A phenylalanine, its flat, oily ring set between two glutamates, is the most distinctive residue at this site on a bacterial helix-turn-helix transcriptional regulator. The binder is a 91-residue minibinder.

Target: MRDPEFREEYEALEPEYALIRQLIEIRREQNLTQAELARRIGIQRSHLARLESGDFNPTFQTLQKIAKGLGKKLTMTFS

Starting binder: SARARRERAQRHLRRFARRLVGGADPEEVFREDARKIFEPLIGSEAEFEAMKEHLELELEAAIIDGLITREQAEEYARRFEEEWREFLREQ

The predicted pose of the binder on its target:
Amino acid sequence: MRDPEFREEYEALEPEYALIRQLIEIRREQNLTQAELARRIGIQRSHLARLESGDFNPTFQTLQKIAKGLGKKLTMTFS
Amino acid sequence: SARARRERAQRHLRRFARRLVGGADPEEVFREDARKIFEPLIGSEAEFEAMKEHLELELEAAIIDGLITREQAEEYARRFEEEWREFLREQ
Repeated sequence: MRDPEFREEYEALEPEYALIRQLIEIRREQNLTQAELARRIGIQRSHLARLESGDFNPTFQTLQKIAKGLGKKLTMTFS
Repeated sequence: SARARRERAQRHLRRFARRLVGGADPEEVFREDARKIFEPLIGSEAEFEAMKEHLELELEAAIIDGLITREQAEEYARRFEEEWREFLREQ
């Protein structure tokens, strides 16, 4: 890492990118379009599109909808 | 501030990616939008690598949606870095 200040700010955003990465990986593995995943999760396609582009800060309730629709358990830790 | 510069680059990256996967002419997209992403990143290879990772996520999503091929995505990502290096040489 060549810029410590930028690295610190980037790492502060890492949880959001990790969520985006997981969503895209699930869509690839299950061959789901964005519209199909949004329907499964129970959110608007436009919201999923903004989430995947990094232009959306989901609420806790949205995260719970995502986890439920994917058949996964939402867990959060502070470390 | 570094946060403001990153946010500006991210806004331009989202537009850049949307145009590329939406069928705009890649030559026009690179010519018009790439430097707007790069300008805030001068002096930080780490910020560039973060933007490249962000772009690669957008491109993968587009492959899944059938908007571009994997071959196109790989070329766009490779060219994004080439354009960054060219931009730096001009500074």

Structures and outcomes here are computed, not measured, so every verdict on binding is a prediction from a modeled interface. Residues belong to the binder unless marked as the target's.

## Mutant 1: R3->E

Problem: What does reversing a charge early in helix 1 do?

Solution: The mutant scores below the start and is dropped. Neither design docks reliably in the model, so contacts cannot explain the difference.

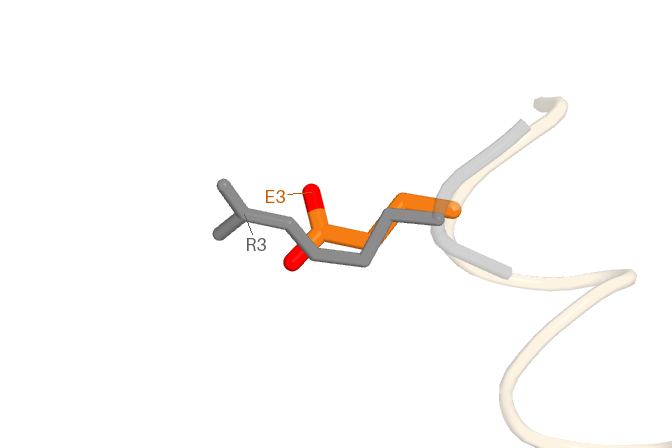
R3->E, with the old side chain gray and the new one orange; target residues, blue in close-ups, are too distant to appear here. In every panel, a dashed line is a polar contact in that particular model; the text counts only contacts that most of the models share.

## Mutant 2: I64->V

Problem: Does trimming an isoleucine in helix 3 matter?

Solution: It is a predicted loss, and the start stays. The binder's placement remains too uncertain to suggest why.

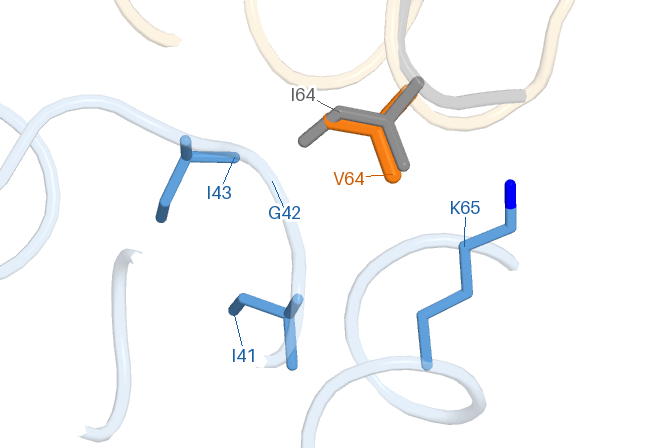
I64->V with target I41, G42, I43 and K65.

## Mutant 3: R6->Y + A50->L + D65->L

Problem: How do more hydrophobic side chains in helices 1 and 3 fare?

Solution: Together they underperform the start in silico and are discarded. Again, there is no trustworthy interface to interpret.

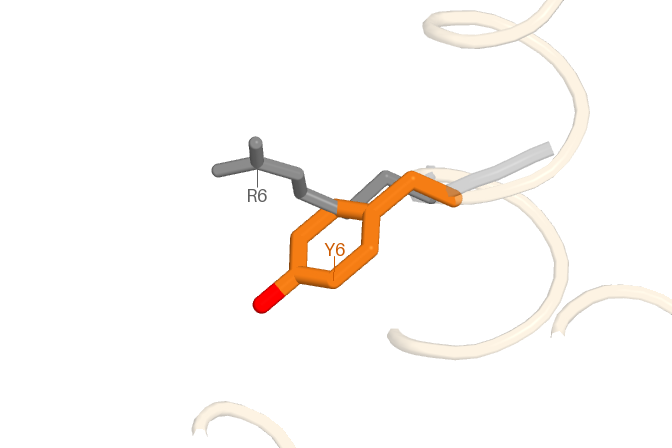
R6->Y, with no target residue near enough to draw.

## Mutant 4: A61->S

Problem: What comes of adding a hydroxyl to helix 3?

Solution: A large predicted gain makes this the best design so far. The binder now has a well-defined placement, with S61 resting against target I24 and hydrogen bonding to target R27, Q34 and E52. Serine probably suits this polar cluster because it stays small while making bonds that alanine's methyl cannot.

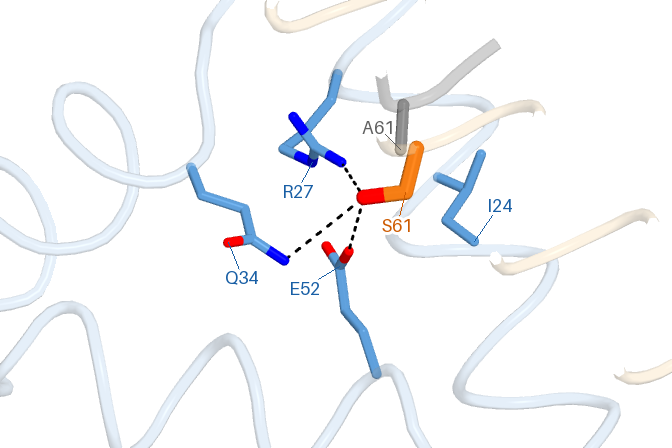
A61->S with target I24, R27, Q34 and E52.

## Mutant 5: R14->H + H54->R + L57->F

Problem: With S61 in place, what if helix 1 takes a histidine and helix 3 two larger side chains?

Solution: The trio is predicted to impair binding severely and is rejected. Previously, R14 formed a salt bridge with target D55, H54 hydrogen bonded to target Y17 and the backbone of target S53, and L57 lay against target R21 and I24. Now no reliable docking remains. Lost bonds or crowding could be responsible, but no single substitution can be blamed.

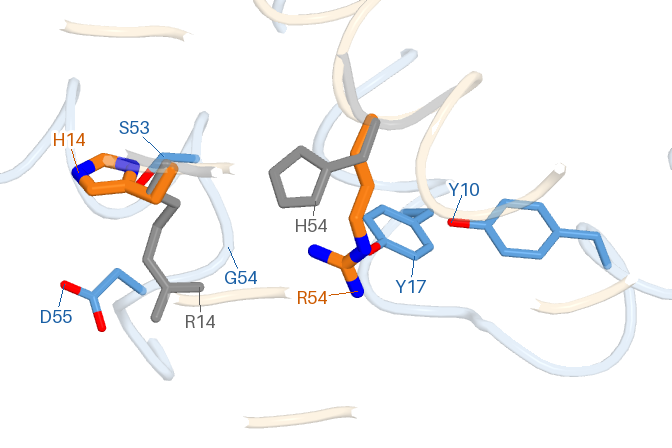
R14->H + H54->R with target Y10, Y17, S53, G54 and D55.

## Mutant 6: E49->Y + K52->G + D65->L

Problem: How does helix 3 respond to shedding three charges?

Solution: It scores far below the best design so far, and its placement becomes uncertain. E49 had paired with target R2 and D65 with target R27, while K52 had no lasting partner. Removing those salt bridges may hurt, and glycine may also loosen the helix.

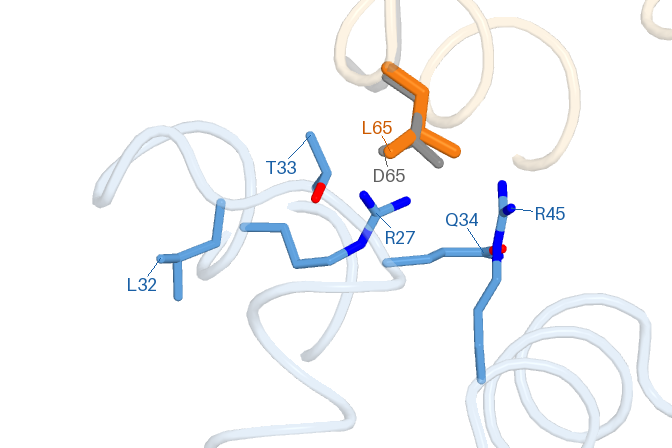
D65->L with target R27, L32, T33, Q34 and R45.

## Mutant 7: R14->I

Problem: What happens when a branched hydrocarbon replaces this helix 1 arginine?

Solution: The substitution is predicted to destabilize the complex, so R14 stays. Isoleucine still touches target S53 and D55 but cannot form the salt bridge. It apparently offers too little in return, even with a new hydrogen bond from binder E53 to target Y10.

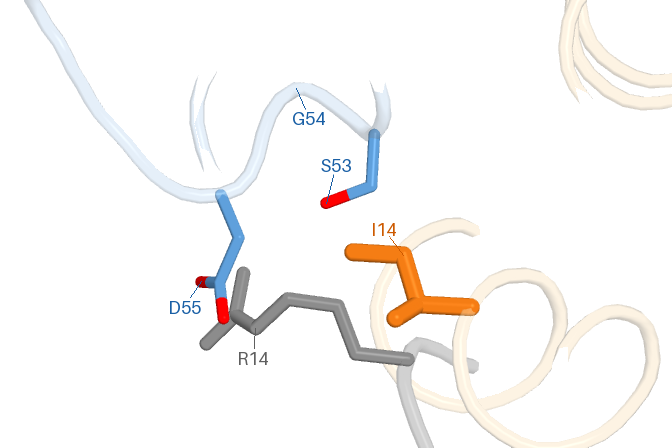
R14->I with target S53, G54 and D55.

## Mutant 8: R14->K + E49->Q + I64->N

Problem: What about lysine in helix 1 and two amides in helix 3?

Solution: The predicted loss is large, and none is kept. The binder sits differently, with K14 pairing with target E14 instead of target D55 and touching target Y10 and Y17. Q49 loses the link to target R2, and N64 abandons isoleucine's packing against target R27 and R28. Which change drives the shift is unclear.

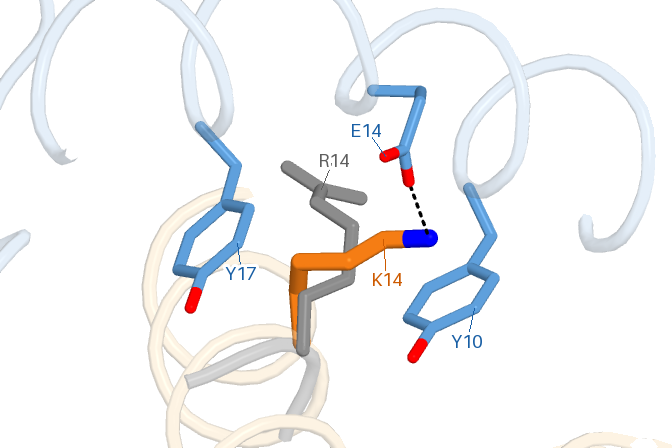
R14->K with target Y10, E14 and Y17.

## Mutant 9: D65->L

Problem: What does this helix 3 substitution do alone?

Solution: It underperforms badly in silico and is discarded. D65 had formed a salt bridge with target R27, touched target T33 and Q34, and hydrogen bonded to the latter's backbone. Leucine's side chain can make neither polar bond, which likely explains why the binder no longer docks convincingly. This change could suffice to explain mutant 6.

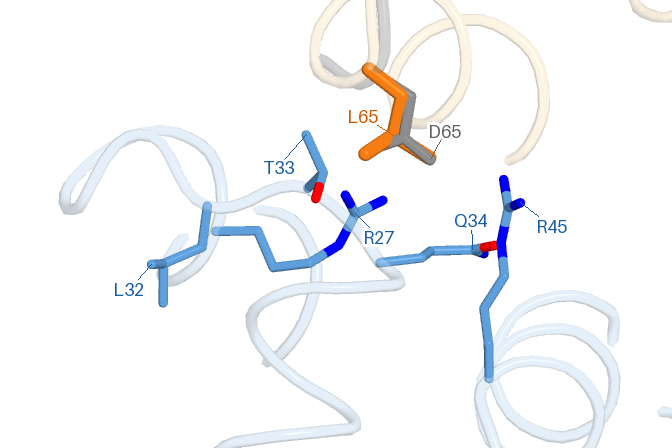
D65->L with target R27, L32, T33, Q34 and R45.

## Mutant 10: E58->S

Problem: Does a short, neutral side chain at this helix 3 position change anything?

Solution: Predicted binding is about the same, and E58 stays. Serine gives up glutamate's contact with target S53, suggesting that this touch contributes little.

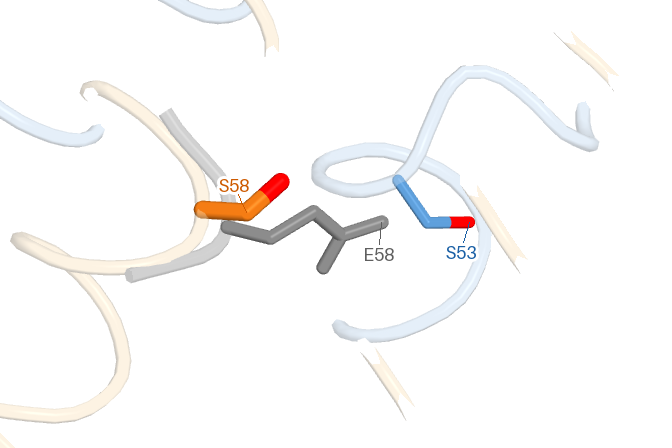
E58->S with target S53.

## Mutant 11: R14->Y + E49->D + E53->D

Problem: How do a ring in helix 1 and shorter acids in helix 3 combine?

Solution: They score level with the best design so far and are not adopted. Y14 lies against target S53 and G54, without the bridge to target D55. D49 loses target R2, while D53 keeps its bridge to target R2 but not to target R21. H54 and S61 also lose some hydrogen bonding. The contacts do not readily explain the tie, though the ring's packing may compensate.

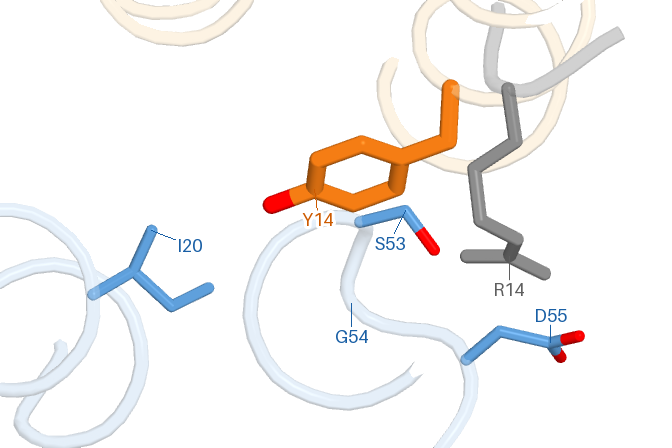
R14->Y with target I20, S53, G54 and D55.

## Mutant 12: E47->L

Problem: What follows from swapping an acid for leucine early in helix 3?

Solution: The swap is predicted to improve binding and is carried forward with S61. E47 had no consistent target contact, whereas L47 nestles against target F6 and Y10. Binder A2 and R5 now meet target F6 too, and A46 reaches target Y10. Covering these aromatic rings with nonpolar surface is the likely benefit.

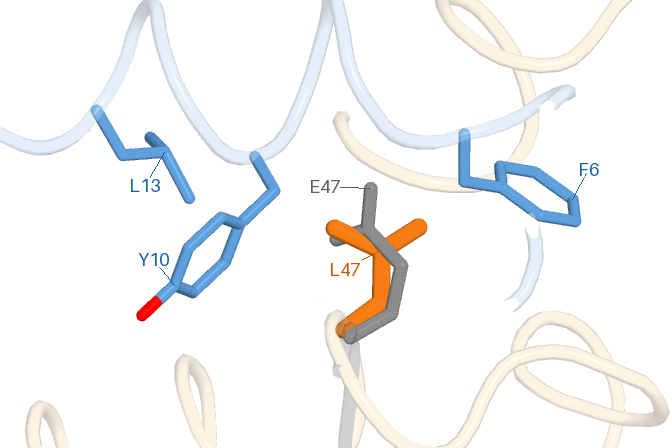
E47->L with target F6, Y10 and L13.

## Mutant 13: I64->V

Problem: How does this helix 3 trim fare alongside S61 and L47?

Solution: There is no clear predicted change, so I64 remains. Valine preserves the packing against target R27 and R28, which may be all this position needs. Elsewhere, contacts with target Y17 and S53 are added while L47 loses target Y10. The same substitution scored below the start in mutant 2, so context matters.

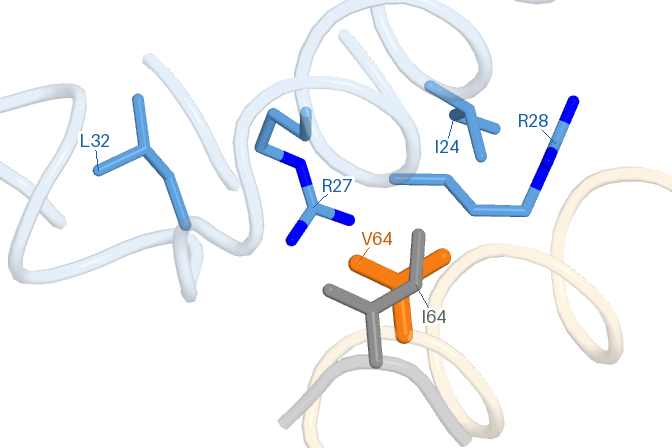
I64->V with target I24, R27, R28 and L32.

## Mutant 14: R3->E

Problem: What does the helix 1 charge reversal do in this background?

Solution: It is predicted to impair binding and is dropped. R3 rests against target E9, and glutamate puts a second negative charge beside that acid. Repulsion is the probable cost.

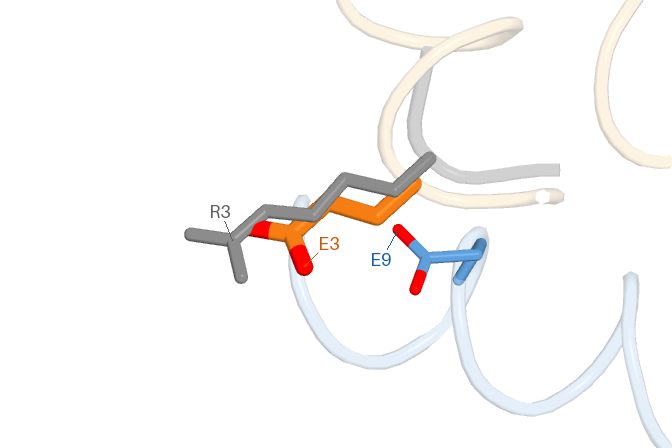
R3->E with target E9.

## Mutant 15: R5->W + A46->L + E58->Q

Problem: What results from tryptophan in helix 1, plus leucine and glutamine in helix 3?

Solution: The set is predicted to stabilize the complex, and all three are kept. W5 takes over arginine's contact with target F6. L46 retains alanine's contact with target Y10 and extends to target R7. Q58 still touches target S53 and adds a hydrogen bond to the backbone of target E52, as an amide donor can. Fuller packing and the new bond may both help, but their shares cannot be separated.

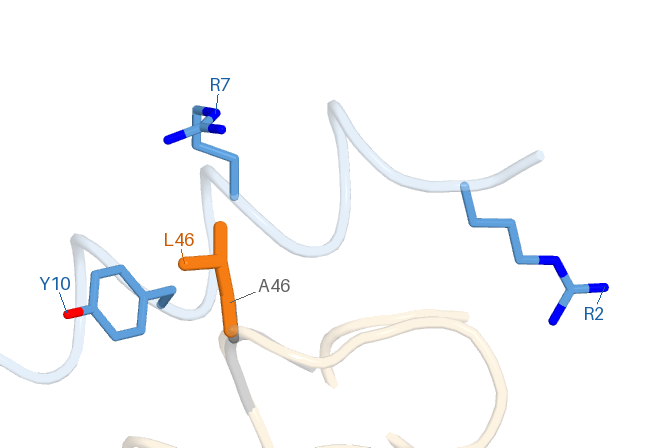
A46->L with target R2, R7 and Y10.

## Mutant 16: Q10->Y

Problem: What does an aromatic ring midway along helix 1 do?

Solution: It roughly ties the best design so far in silico, and Q10 stays. Glutamine only grazes target L13, E16 and Y17, while tyrosine leans on the last two and hydrogen bonds to target E16. However, H54 loses its hydrogen bond to target Y17, and packing around target S53 shifts, so gains and losses may cancel.

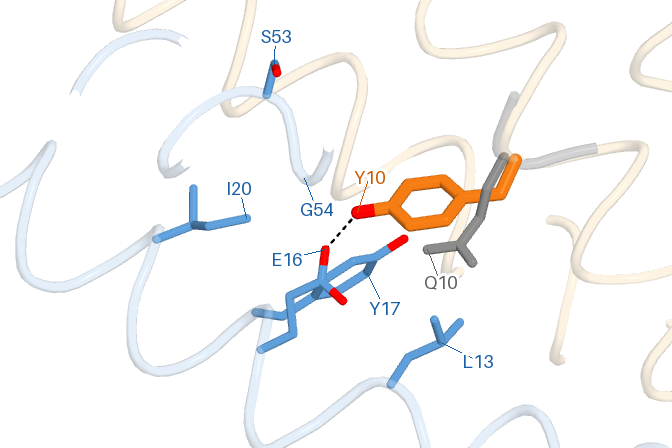
Q10->Y with target L13, E16, Y17, I20, S53 and G54.

## What this target wants

The best design overall is mutant 15, which scores far above the start and carries R5->W + A46->L + E47->L + E58->Q + A61->S.

Final binder: SARAWRERAQRHLRRFARRLVGGADPEEVFREDARKIFEPLIGSELLFEAMKEHLELQLESAIIDGLITREQAEEYARRFEEEWREFLREQ

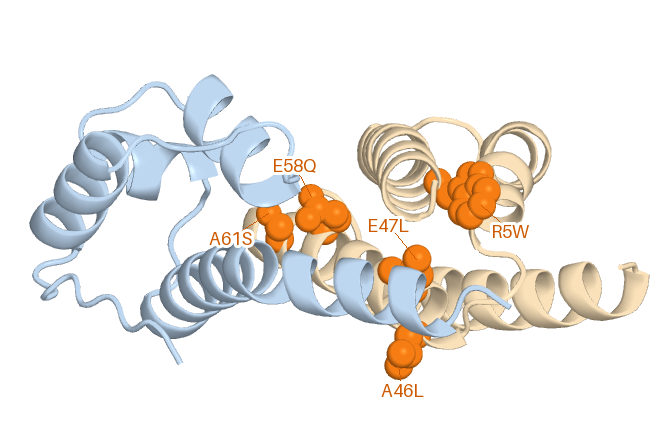
The final complex, with the target pale blue, the binder pale orange and side chains that differ from the start as orange spheres.

The predictions favor a polar anchor on helix 3: a small hydroxyl at position 61 and an acid at 65, both engaging target R27. They also favor nonpolar cover for target F6 and Y10, most clearly leucine at 47. W5 and L46 extend that cover, though they and Q58 are supported only as a group.

Between these patches, the modeled interface uses H54 to hydrogen bond with target Y17, E53 to pair with target R21, and L57 to cover target I20 and I24. Position 64 accepts isoleucine or valine once the binder is docked. At 14, arginine facing target D55 is favored over isoleucine, although tyrosine is tolerated in one combination.

The predictions argue against leucine at 65 and an acid at 3 beside target E9. They also caution that extra contacts, as at position 10, may bring no gain when existing ones are disturbed.